# Substitutions in a minibinder against a Niallia DUF1659 protein

The binder covers a surface of the Niallia DUF1659 domain-containing protein where a largely nonpolar helix face lies beside β-strands and their connecting loops. All structures and outcomes here are model predictions, untested by experiment.

Target: MAQAKFMETVVKMNFRTGMKENGESIYSSKSLRNIKDAATAEEIMQVTQALASLVSYPLESVVKNDSFDLSK

Starting binder, 94 residues: SKEAKSLLERIINLIKLLFILKGPSEEAEEMIEFLEAIRDGKKKPEKGKFAERVVNFLDNAIDGEPEKESEESKRSEFFKDARKKLKKIEEEYN

A model of the two together, with the target as the first chain:
């Protein structure tokens, strides 16, 4: 059987929390874990934008990592 | 105040969105009901504990393990502004 079984999705957010004296950005990484398989990109972006608004840091990037179990 | 209700609504909305992604949670439902009651004037925030309870809930829901170096400082810093605003709500409503 060539069926992948969903295990988890982790969404990693990267926030710009400051800037160094030389102009380089400082980042803080936060992860959303235990996300359902049915979660859409729109739903994920709504959460990340709401969080960014609450903490007042610019959201630099959002990466979705999906894991699947291929063993039989 | 208007600012206090707006902050509470934003936190409530964030929690609702988080647990749409994660699935149902009794802890999330209790936190939402608690915050809605405060927003609606039906309850007062816990004196001395309110801001930390809310921040701890959010921190656990978003990232359960901080990075090893300066982990306590980094967690506290990320929610620093929200914690201050929640403490201000605590004082305003008590």
């Amino acid at each position: 059987m060539a069926q992948a079984k969903f295990m988890e999705t982790v969404v990693k957010m990267n926030f710009r929390t400051g800037m160094k004296e030389n102009g380089e950005s400082i980042y803080s990484s936060k992860s959303l874990r235990n996300i359902k398989d049915a979660a859409t990109a729109e739903e994920i972006m709504q959460v990340t934008q709401a969080l960014a608004s609450l903490v007042s840091y610019p959201l630099e990037s959002v990466v979705k990592n999906d894991s699947f179990d291929l063993s039989k | 105040s208007k600012e206090a209700k707006s902050l509470l609504e934003r936190i409530i909305n964030l929690i609702k969105l988080l647990f749409i992604l994660k699935g149902p949670s009794e802890e999330a439902e209790e936190m939402i009901e608690f915050l809605e009651a405060i927003r609606d004037g039906k309850k007062k925030p816990e004196k001395g504990k309110f801001a930390e309870r809310v921040v701890n809930f959010l921190d656990n829901a978003i990232d359960g393990e901080p990075e090893k170096e300066s982990e306590e400082s980094k967690r506290s810093e990320f929610f620093k502004d929200a914690r201050k605003k929640l403490k201000k709500i605590e004082e305003e409503y008590n």

Each mutant is built on the current lead and compared with it. Substitutions always refer to the binder.

## Mutant 1

With L18->I, K22->R and E92->L, the binder is predicted to hold the target more firmly. In helix 1, residue 18 shifts from target V47 to L32, while R22 keeps lysine's hydrogen bond to the target R33 backbone and adds contact with N34. Binder D63 gains a backbone pairing with target S31, and residue 92 stays off the interface. A closer fit along the strand may explain the gain. All three substitutions enter the lead.

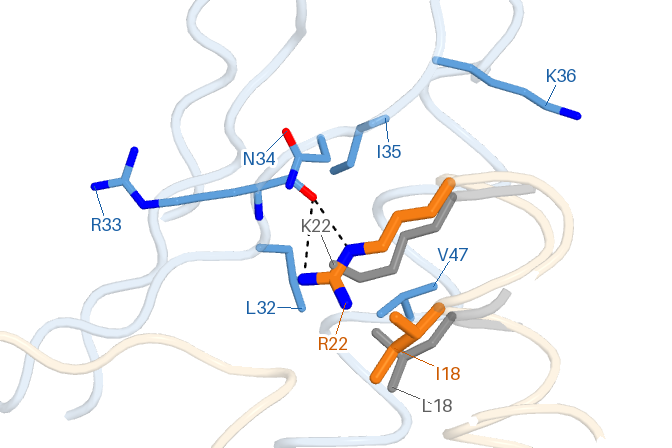
K22->R and L18->I near target L32, R33, N34 and V47, with old side chains gray, new ones orange and target residues blue. Here and below, any dashes link polar atoms that lie close in one sampled model; the discussion ignores those that don't recur across predictions.

## Mutant 2

The computed annotation for R22->K, D63->E and K80->M is affinity-neutral. K22 loses its hydrogen bond, and M80 gives up a faint contact with target Y57. In the loop, E63 preserves both the backbone pairing with target S31 and the salt bridge to R33, so either acid seems to serve. The lead stands.

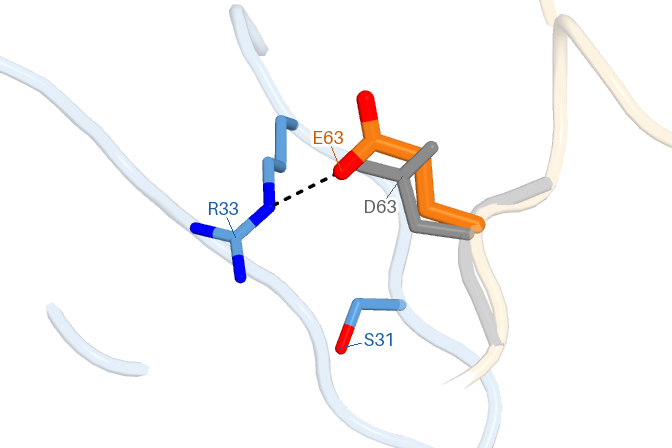
D63->E beside target S31 and R33.

## Mutant 3

If you make I62->E, D63->E and E65->L, predicted binding goes down. E62 gains a salt bridge to target K30 but brings charge against the nonpolar L32 and L51. E63 only grazes target S31 and R33, and residue 65 remains unengaged. Since E63 was tolerated before, partly burying an acid at 62 is the likelier cost.

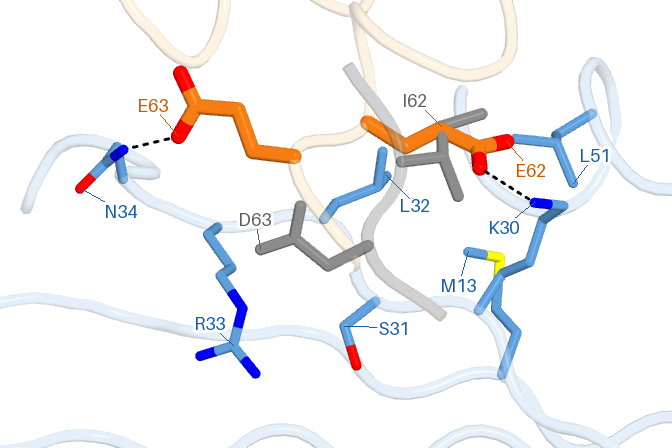
I62->E and D63->E near target K30, S31, L32, R33 and L51.

## Mutant 4

For L17->M with I18->Y, the modelled call on binding is neutral. M17 moves from target V47 to Q46. The larger Y18 reaches beyond target L32 to I35 and V47 and hydrogen-bonds to the R33 backbone. Binder I20 and R22 lose their hydrogen bonds, possibly cancelling that gain. The lead is unchanged.

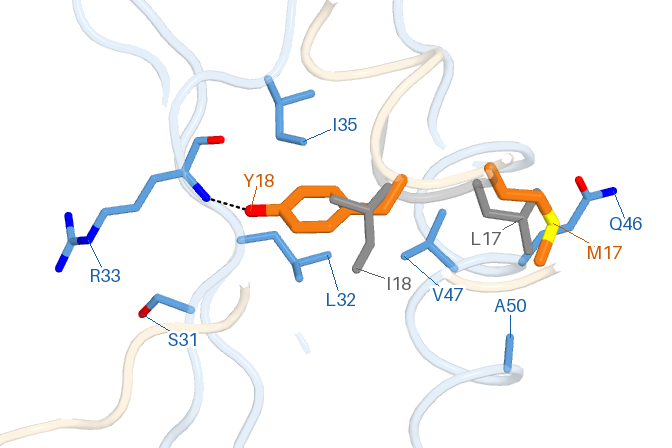
I18->Y and L17->M near target L32, R33, I35, Q46 and V47.

## Mutant 5

The L7->M, L14->Q, F78->L mutant is expected to lose much affinity. Q14 hydrogen-bonds to the target backbone but puts a polar amide against A50, L51 and L54. Loop residue L78 gains backbone bonds to target S56 while losing the ring's contacts with F15 and L51. M7 no longer brushes target L54. The new hydrogen bonds apparently cannot replace nonpolar burial.

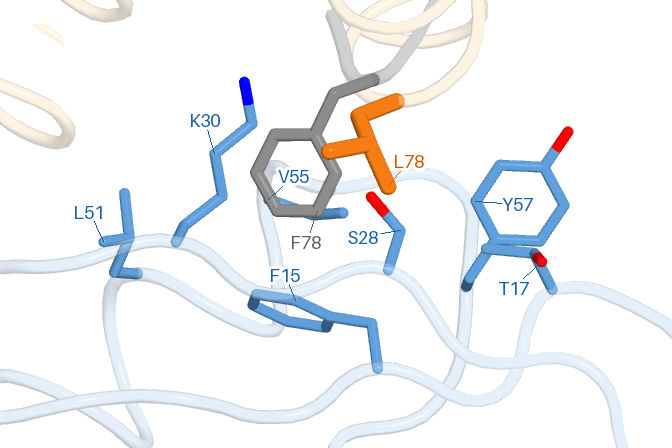
F78->L among target F15, K30, L51, V55 and Y57.

## Mutant 6

If L7->K, G23->P and F79->L are introduced, the predicted verdict is severe impairment. F79 rested against target L51 and V55, whereas L79 only skims V55. K7 leaves target L54, and P23 meets N34. Both the smaller side chain at 79 and a stiffened loop after helix 1 could contribute.

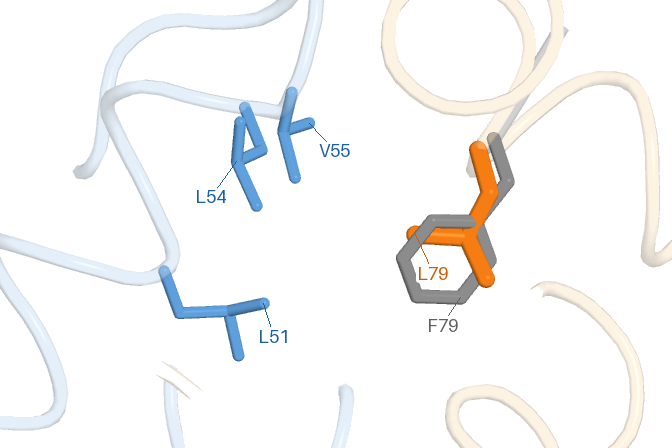
F79->L beside target L51, L54 and V55.

## Mutant 7

With L7->V and A82->P, the modelled grip on the target is firmer. V7, like leucine, just brushes target L54. In helix 5, P82 settles against L54, which alanine did not reliably reach in the lead. Binder D81 gains a hydrogen bond to target S56, although F79 leaves L51. Proline may both cover L54 and position its neighbor, but its effect is not isolated. Both substitutions join the lead.

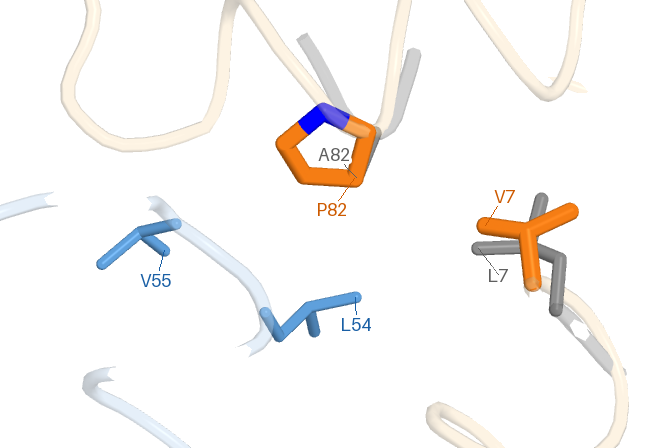
A82->P and L7->V near target L54 and V55.

## Mutant 8

F78->L with K80->Q is annotated as affinity-reducing in the prediction. L78 touches the same target residues as phenylalanine (F15, K30, V55 and Y57), and residue 80 still grazes Y57. Contacts alone do not explain the loss, though leucine may fill this aromatic-lined site less completely.

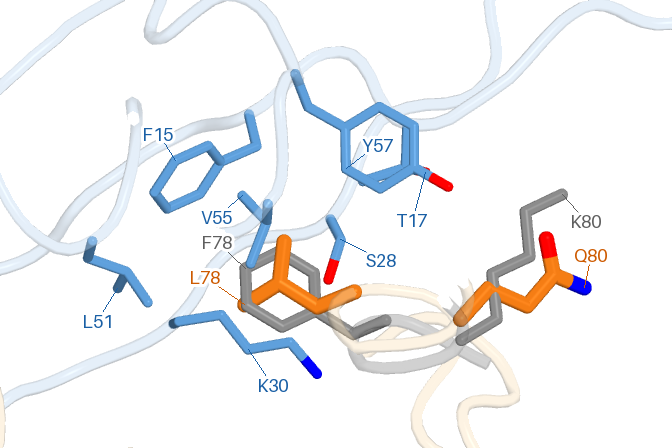
F78->L among target F15, K30, V55 and Y57.

## Mutant 9

Make L17->P, R22->M and E72->Q, and computed binding falls sharply. P17 still meets target V47, M22 loses the bond to the R33 backbone, and residue 72 remains away from the target. Binder I20 also loses its bond to target K36. Proline lacks a backbone NH and probably distorts helix 1 here, where methionine was tolerated.

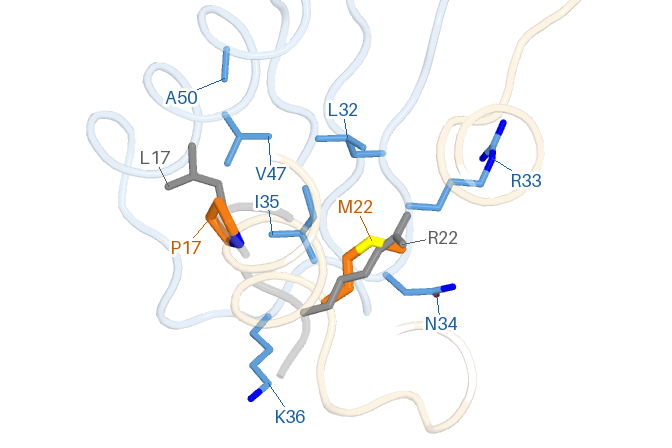
R22->M and L17->P near target R33, N34, K36 and V47.

## Mutant 10

The predicted call for A61->I, E65->Y and P82->Y is unfavorable. I61 remains at the margin, by target S31 and L32. Y65 loses the backbone pairing E65 now makes with target S29. Y82 still covers target L54, but the bond from binder D81 to target S56 disappears. Either loss could matter.

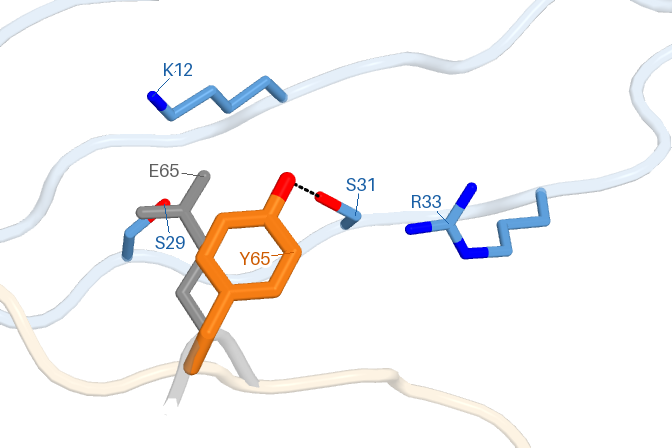
E65->Y near target K12, S29, S31 and R33.

## Mutant 11

The A61->G, F78->S mutant is predicted to bind far more weakly. G61 loses a light touch on target L32. S78 hydrogen-bonds to target K30 but abandons F15, V55 and Y57, probably leaving their nonpolar surfaces uncovered.

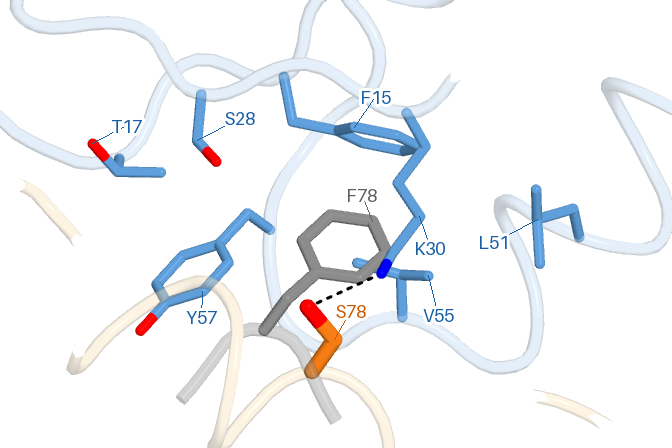
F78->S facing target F15, K30, V55 and Y57.

## Mutant 12

Introducing G64->E and F79->S brings a large modelled impairment. Once at the margin, residue 64 now forms a salt bridge with target K30, while S79 loses V55 altogether. Removing the ring is a plausible cause, as is replacing a flexible loop glycine.

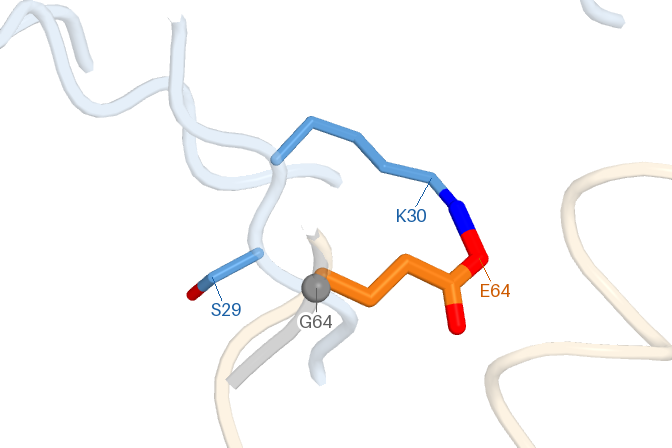
G64->E beside target S29 and K30.

## Mutant 13

With R22->K, A28->G and P82->I, the binder is expected to hold less firmly. K22 trades target R33 and N34 for I35, and I82 adds V55 to L54, while binder F79 loses V55. Residue 28 makes no contact. Because K22 was tolerated earlier, suspicion falls on removing proline or on glycine loosening helix 2.

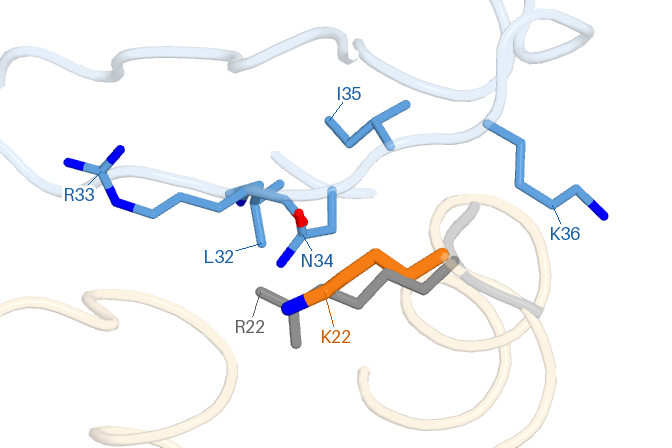
R22->K along target L32 through K36.

## Mutant 14

N13->D with R22->M earns a predicted affinity-neutral annotation. D13 drops a faint contact with target A50. M22 lies against target L32 instead of engaging R33 and N34. Arginine therefore looks dispensable, which points toward P17 as the problem in mutant 9. The lead is retained.

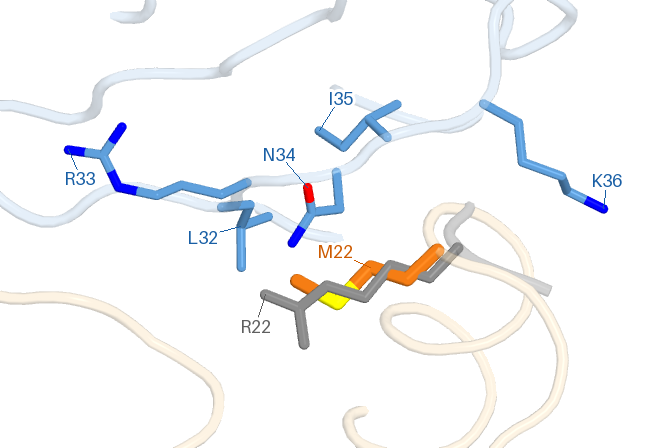
R22->M near target L32, R33 and N34.

## Mutant 15

If you make I20->N and F78->Y, modelled binding drops. N20 keeps the backbone bond to target K36. Y78 retains the ring's contacts and adds hydrogen bonds to target S28 and S56, so the contacts offer no explanation. Desolvating the hydroxyl, or losing isoleucine's support within the binder, may be costly.

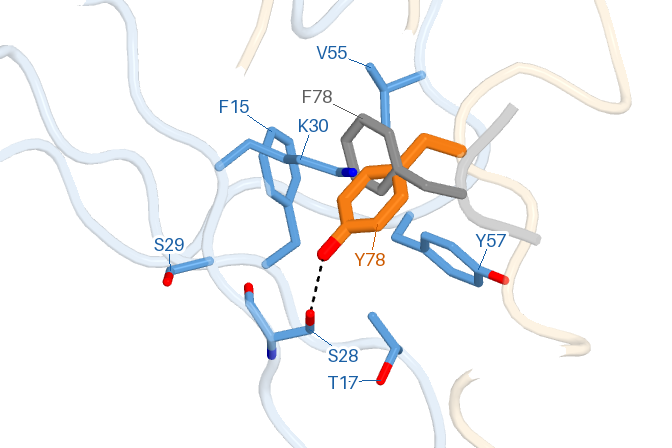
F78->Y among target F15, S28, K30, V55 and Y57.

## Mutant 16

For L21->N with F79->Y, the computed call is unfavorable. N21 keeps its backbone pairing with target K36 and touches I35 and A39, but withdraws from E43, I44 and V47. Y79 still meets target V55, while binder D63 swings from target R33 to K30. Asparagine likely suits this mostly nonpolar pocket poorly, though tyrosine may share the cost.

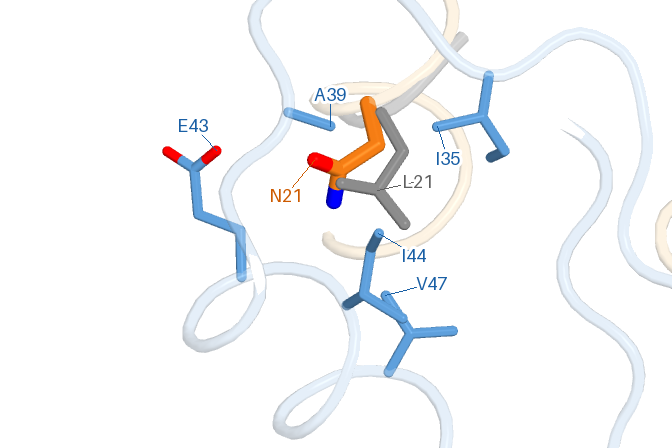
L21->N among target I35, A39, E43, I44 and V47.

## Mutant 17

The L14->F, I18->V, E77->D mutant is expected to match the lead's affinity. F14 keeps target A50 and L51 and adds V47, while the smaller V18 loosens from L32. Residue 77 still brushes target Y57. These helix 1 positions appear to accept different nonpolar sizes. The lead stays.

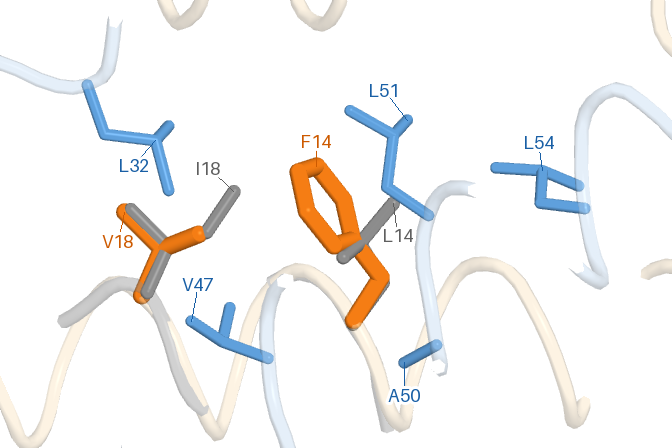
L14->F and I18->V near target L32, V47, A50 and L51.

## What this target wants from a binder

The best design is mutant 7, predicted to bind better than the start through a confidently modelled interface. It carries L7->V, L18->I, K22->R, A82->P and E92->L.

Final binder: SKEAKSVLERIINLIKLIFILRGPSEEAEEMIEFLEAIRDGKKKPEKGKFAERVVNFLDNAIDGEPEKESEESKRSEFFKDPRKKLKKIEELYN

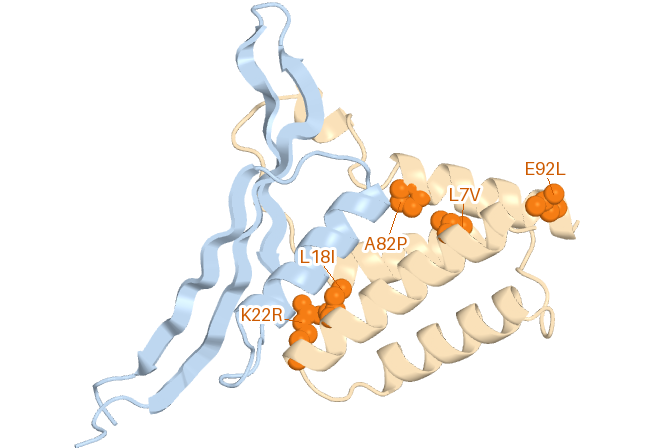
The final complex, with the target pale blue, the binder pale orange and side chains that differ from the start as orange spheres.

Every mutant combines substitutions, so individual preferences are inferences. The predictions favor an unbroken helix 1 with nonpolar residues at 11, 14, 17, 18 and 21, covering target L32, I35 and the helix face from I44 to L54. Size can vary at 14, 17 and 18, and position 22 accepts arginine, lysine or methionine.

Along the target strand, they favor nonpolar I62, an acid at 63 facing target R33, and backbone pairing from binder 63 and 65 to target S31 and S29. They also favor phenylalanine at both 78 and 79, over the target patch formed by F15, K30, V55 and Y57, and proline at 82 against target L54. Every mutant replacing either phenylalanine or that proline fares worse.

The predictions disfavor proline within helix 1 and polar side chains at 14, 21, 62, 78 or 79, even where these add a hydrogen bond or salt bridge.